# Side-chain chemistry of a minibinder against a helix-turn-helix protein

The site on this helix-turn-helix domain-containing protein posed a mixed chemical problem. Exposed aromatic and aliphatic groups lay among lysines and arginines, so a binder had to cover nonpolar surface while accommodating flexible, charged side chains.

Target sequence: MEDRWLSVEEIAQYLGISKDTVYTWISRKKMPAHKIGRLWKFRKDEVDTWVRDGKARNFKEGEDQ

Starting 89-residue minibinder: QSLRDKLEAAKKELVKKLKKTPGLSKDALKLLNFFASRSADELLEEFSKMSVEELIDIQIDVMAIYYKYLGEEGDEMADAMEEIIESKQ

Modelled complex:
């Protein structure tokens, strides 16, 4: 697996989600992302770990246990 | 062009585009109301008091809303906010 930076479009394609969902997940779900100016770049391994930890789940305040 | 002038132009364009857009989500309406209810001077003051993290979150929301509803990135407001973010780093 190459260790390279992925764009918003590339990570959206990888996860099978829309670009607007990627932006929302950065702000609302703390999706691991690295800001370069106003561009967002991703490490595939960081995102994979975040997904495996269940942090992409659509969680609402006060519902978790 | 001053940062205040950039913010005013960007706010005007963002508000104009979103007001013409039917079916805005609750989050998009909150963003529209936030920008529409404030002058450029008020925005500049509020943004100058915010943390970099708070500013980045708003910038992301702008970009997400622009892409979702307008099929384009929110270049003008995101650019103006980037100048403020860079000044704090």
């Amino acid at each position: 697996m190459e260790d390279r930076w992925l764009s918003v479009e590339e990570i959206a394609q990888y996860l099978g989600i829309s670009k607007d969902t990627v932006y929302t997940w950065i702000s609302r779900k703390k999706m691991p992302a690295h800001k370069i100016g106003r561009l967002w770049k991703f490490r595939k391994d960081e995102v994979d770990t975040w997904v495996r930890d269940g942090k992409a789940r659509n969680f609402k305040e006060g519902e978790d246990q | 062009q001053s940062l205040r002038d950039k913010l005013e132009a960007a706010k005007k364009e963002l508000v104009k585009k979103l007001k013409k857009t039917p079916g805005l989500s609750k989050d998009a309406l909150k963003l529209l109301n936030f920008f529409a209810s404030r002058s450029a001077d008020e925005l500049l003051e509020e943004f100058s008091k915010m943390s970099v993290e708070e500013l980045i979150d708003i910038q992301i929301d702008v970009m997400a809303i622009y892409y979702k509803y307008l099929g384009e990135e929110g270049d003008e407001m995101a650019d103006a906010m980037e100048e403020i973010i860079e000044s704090k780093q």

All structures were predicted, and every outcome reflects a computed assessment of the interface rather than a measurement. Each variant was compared with the parent sequence, the best design up to that point. Mutations always refer to the binder.

## Around target Arg38 and away from the interface

Asp75Glu lengthened a helix 5 residue that only grazed target Arg38. The mutation was predicted to be helpful and entered the parent sequence. Glu75 formed a salt bridge with Arg38, probably owing to its longer reach, and binder Glu73 gained one too.

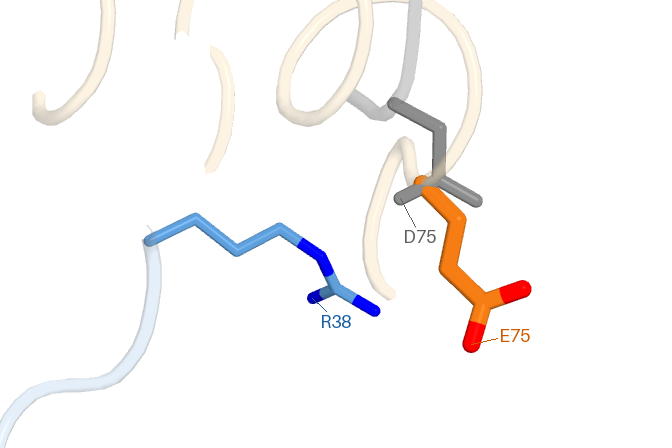
Asp75Glu beside target Arg38, with the old side chain in gray, the new one in orange and the target residue in blue. Here and below, any dashes link polar atoms that lie close in one sampled model; the description keeps to bonds found in a majority of the models.

Ala9Lys altered a helix 1 position with no steady target contact. It was predicted to be harmless but offered no gain and was not kept. The lysine likewise stayed clear of the target.

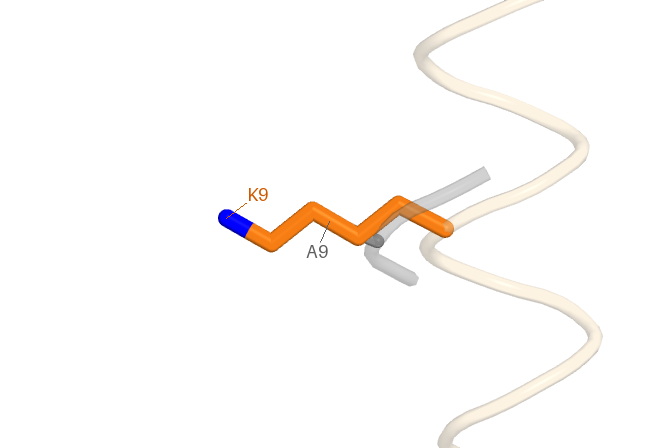
Ala9Lys, with no target residue near enough to be drawn.

Glu73Gln/Asp79Glu changed a loop residue and a helix 5 residue, both salt-bridged to target Arg38, against which Asp79 also rested. The calculation strongly disfavored the pair, and no reliable binding pose emerged. Lost charge at 73 or added length at 79 could have been responsible.

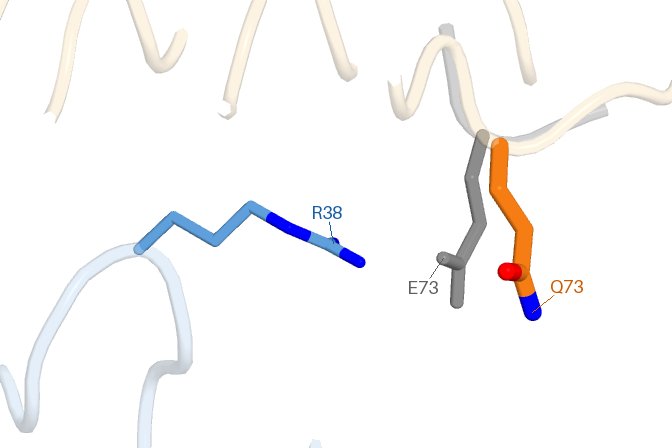
Glu73Gln near target Arg38, with the variant overlaid on the parent's pose.

Val62Ile enlarged a helix 4 residue that made no lasting target contact. The predicted effect was neutral, and the parent sequence stood. Ile62 made no contact either, and the bridge from binder Glu73 to target Arg38 disappeared, suggesting that it was dispensable.

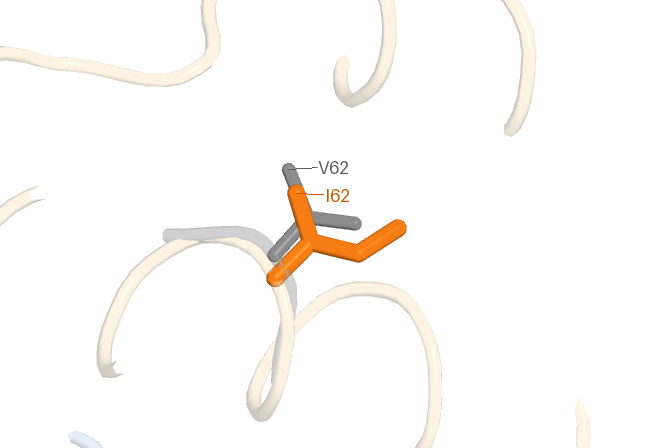
Val62Ile, with no target residue within drawing range.

## Polar contacts with target Ser27, Arg28 and Lys35

Asp61Tyr replaced a helix 4 carboxylate that lightly brushed target Ser27 and Arg28. This was predicted to be very harmful, and the binder could not be placed with confidence. A bulky, uncharged ring may have fitted poorly beside these polar groups.

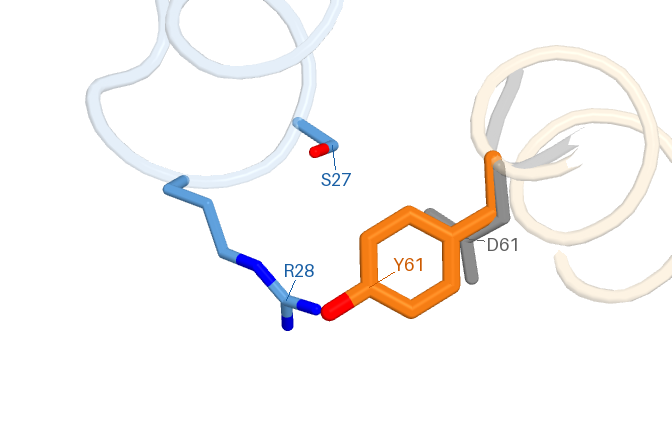
Asp61Tyr near target Ser27 and Arg28, superimposed on the parent's pose.

In helix 5, Glu82Ser shortened a side chain that formed a salt bridge with target Lys35 and lay against Gly37 and Arg38. The calculation weighed heavily against it and gave no dependable pose. Serine presumably lacked both the reach and the charge to hold the lysine.

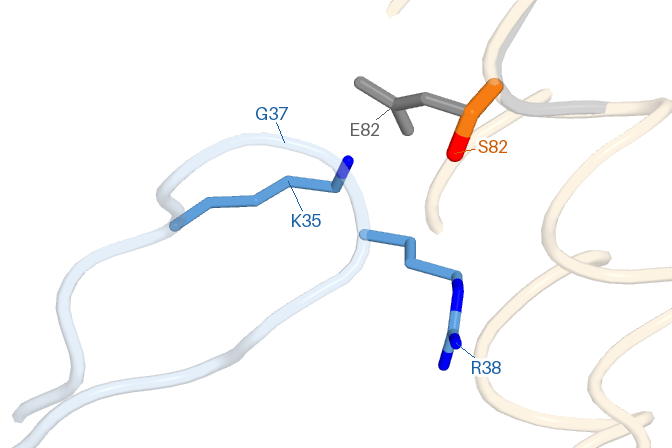
Glu82Ser with target Lys35, Gly37 and Arg38, overlaid on the parent's pose.

Lys16Glu/Gln59Glu changed a helix 1 residue without steady target contact and a helix 4 residue hydrogen-bonded to target Lys35. The variant was predicted to be harmful, and its placement was uncertain. An acid at 59 might have crowded binder Glu82 with like charge, although the mutation at 16 could also have contributed.

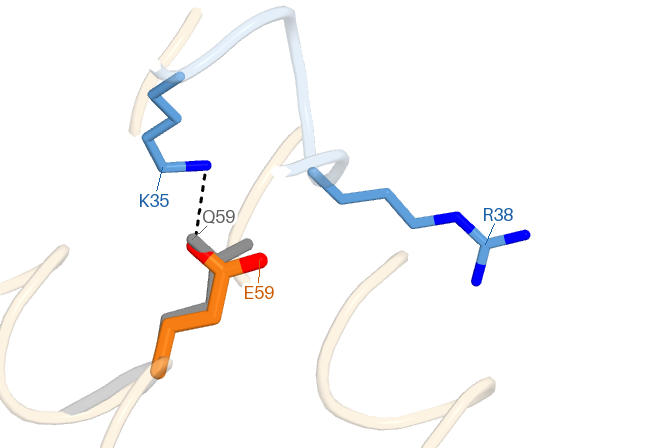
Gln59Glu near target Lys35 and Arg38.

## Helix 4 across target Trp40 and its neighbors

Ile56Glu/Leu70Phe altered two helix 4 residues: Ile56 rested on target Lys35 and Trp40, whereas Leu70 had no stable target contact. The calculation disfavored this variant. Glu56 still touched Lys35, without a salt bridge, but left Trp40, and Phe70 gained no partner. Uncovering the tryptophan was a plausible but unisolated cause.

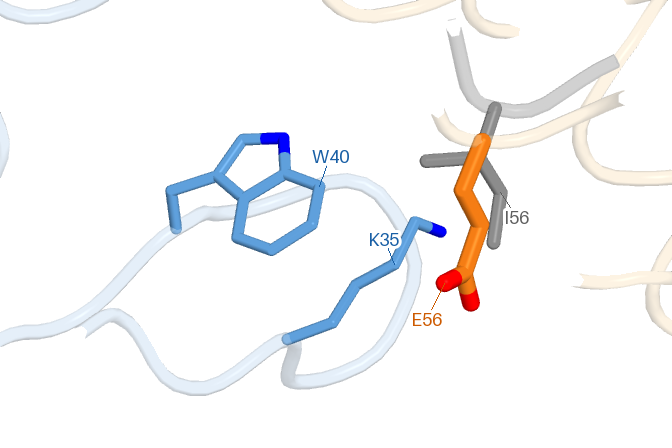
Ile56Glu beside target Lys35 and Trp40.

Ile60Leu/Asp79Asn modified the helix 4 residue lying on target Tyr23, Ser27 and Trp40, along with the aspartate bridged to Arg38. The pair was strongly favored by the calculation, and both mutations were carried forward. Leu60 also reached target Ile26, while Asn79 held Arg38 through a hydrogen bond. Binder Asp57 gained contact with Ser27 and a salt bridge to Lys30, and binder Asp61 hydrogen-bonded to Ser27, although Glu73 lost its bridge to Arg38. Leucine's different branching may have seated the helix better, but neither mutation was tested alone.

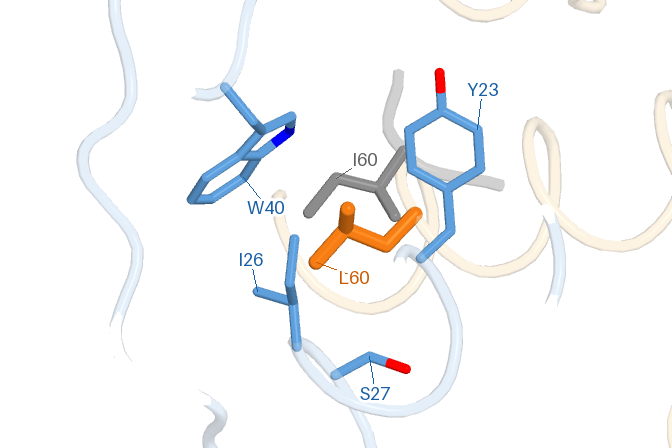
Ile60Leu among target Tyr23, Ile26, Ser27 and Trp40.

Asp57Gly removed the side chain that now met target Ser27 and Lys30. It was predicted to be harmful. Glycine kept neither contact, and the binder also lost the hydrogen bond from Asp61 to Ser27 and the contact between Ala78 and Arg38. The missing charge and glycine's low helix propensity probably both mattered.

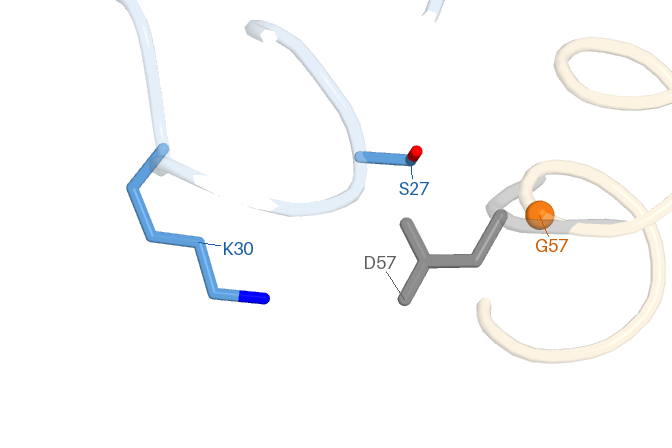
Asp57Gly near target Ser27 and Lys30.

Ile56Asn/Glu75Asp replaced the isoleucine on target Lys35 and Trp40 and restored the original residue at 75, where glutamate by then scarcely reached Arg38. The calculation favored this variant by a wide margin, making it the parent sequence. Asn56 preserved both contacts and added a hydrogen bond to Lys35. Asp75 formed a salt bridge with Arg38, while binder Glu73 lost a hydrogen bond to Tyr23. Either mutation could have driven the gain, and the preferred length at 75 apparently depended on its surroundings.

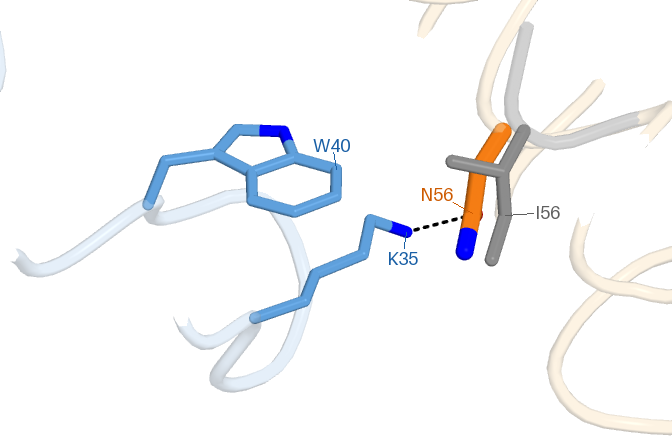
Ile56Asn against target Lys35 and Trp40.

## From target Lys19 to Trp40

Glu73Met replaced the loop carboxylate, which in this parent formed a salt bridge with target Lys19. The mutation was predicted to be severely harmful and left the pose unresolved. Methionine could not pair with lysine, so charge here probably mattered even though its partner had varied.

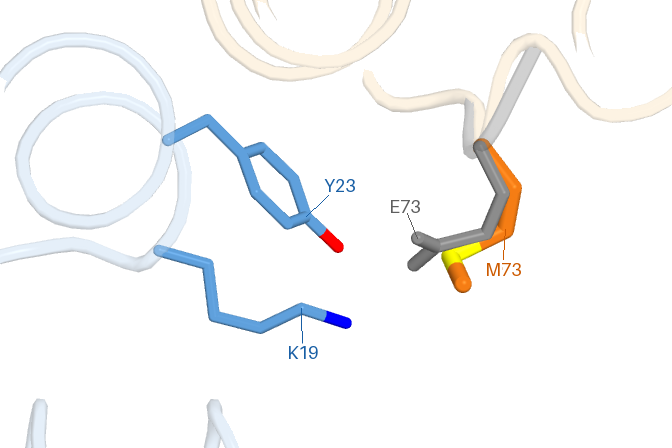
Glu73Met near target Lys19 and Tyr23, laid onto the parent's pose.

Asn56Asp/Leu60Ile changed the amide contacting target Lys35 and Trp40 and the leucine covering Tyr23, Ile26, Ser27 and Trp40. It was strongly disfavored by the calculation, with no trustworthy pose. Because earlier designs had accommodated Ile60, a carboxylate beside the tryptophan was a reasonable suspect, but the reversion at 60 may have shared the cost.

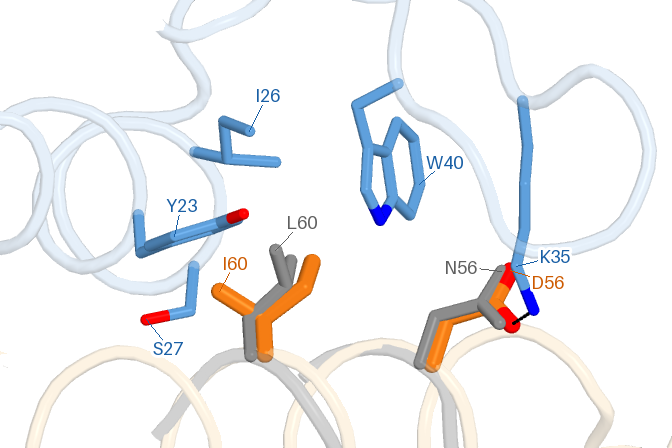
Asn56Asp/Leu60Ile with target Tyr23, Ile26, Ser27, Lys35 and Trp40.

Gln59Tyr exchanged the glutamine hydrogen-bonded to target Lys35 for an aromatic residue. The calculation indicated substantial harm. Tyr59 only skimmed Trp40, binder Asn56 lost its own hydrogen bond to Lys35, and binder Asp75 and Ala78 lost their contacts with Arg38. The ring appeared to disturb the surrounding polar network.

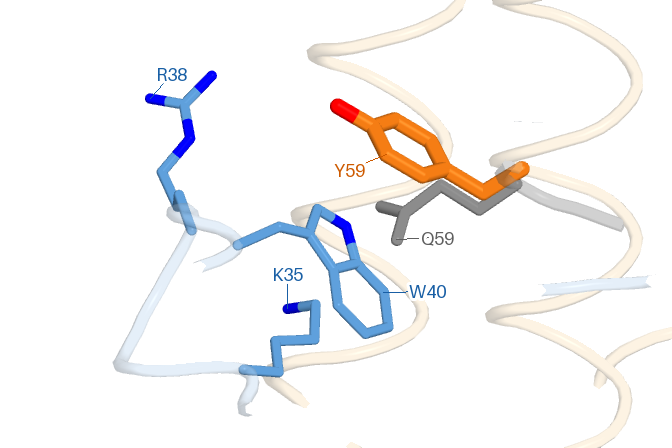
Gln59Tyr near target Lys35, Arg38 and Trp40.

## Beside target Asp20 and Arg38

Lys68Gly/Asn79Phe replaced a helix 4 lysine resting on target Asp20 and the asparagine hydrogen-bonded to Arg38. This combination was predicted to be very harmful. Gly68 hardly reached Asp20, and Phe79 lay against Arg38 without the hydrogen bond. Binder Ala64 lost contact with Tyr23, and the bridges from Glu73 to Lys19 and Asp75 to Arg38 vanished. Both edges seemed to loosen, with neither mutation separately accountable.

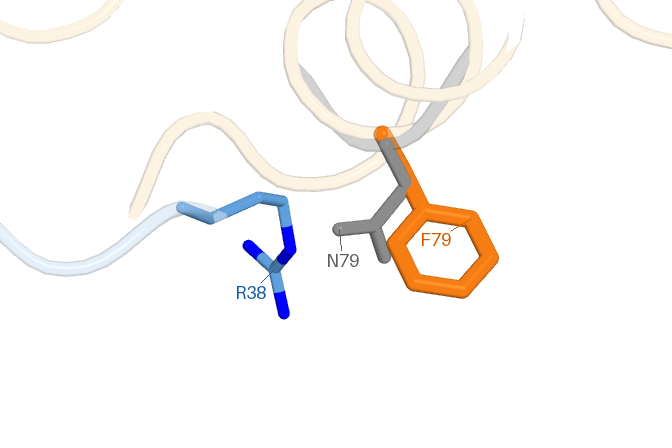
Asn79Phe beside target Arg38.

Ala64Ile/Lys68His altered neighboring turns of helix 4, where both residues touched target Asp20 and Ala64 also met Tyr23. The calculation sharply disfavored the variant and found no convincing pose. Isoleucine may have overfilled a tight space, or histidine may have been a poor substitute for a flexible cation beside aspartate.

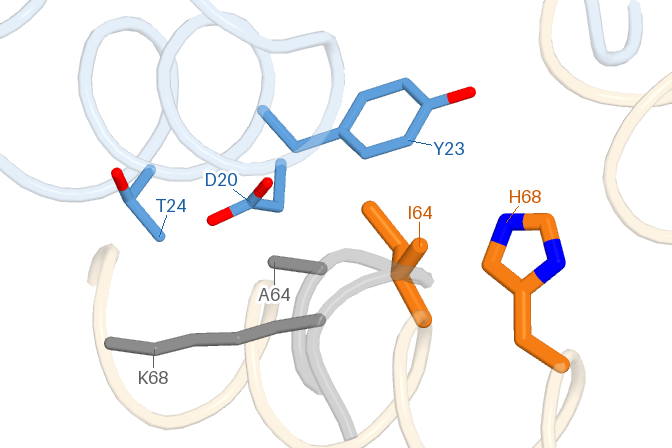
Ala64Ile/Lys68His near target Asp20, Tyr23 and Thr24, superimposed on the parent's pose.

## The resulting interface

The best design carried Ile56Asn/Ile60Leu/Asp79Asn, with position 75 back at aspartate. It had a confidently modelled interface and was strongly favored over the start by the calculation.

Best sequence: QSLRDKLEAAKKELVKKLKKTPGLSKDALKLLNFFASRSADELLEEFSKMSVEELNDIQLDVMAIYYKYLGEEGDEMANAMEEIIESKQ

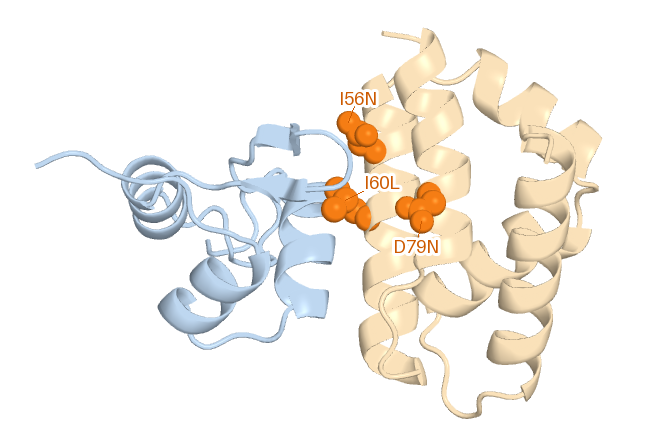
The final complex, with the target in pale blue, the binder in pale orange and side chains differing from the start as orange spheres.

The predictions favored a compact nonpolar center on binder helix 4: leucine at 60 over target Tyr23, Ile26 and Trp40, with Met63 and a small Ala64 against Tyr23. Binder Tyr67 and Lys68 extended this face to target Asp20.

Around that center, they favored neutral amides at binder positions 56 and 59 for target Lys35 and at 79 for Arg38. Carboxylates completed the rim, with binder Asp57 facing Lys30, Asp61 facing Ser27 and Arg28, Glu73 facing Lys19, Asp75 facing Arg38 and Glu82 facing Lys35.

The predictions argued against aromatic rings at 59 or 61, truncation at 57 or 82, and a nonpolar residue at 73. Acids at 56 or 59, phenylalanine at 79, enlargement at 64 and replacement of Lys68 were also disfavored, though only within paired mutations.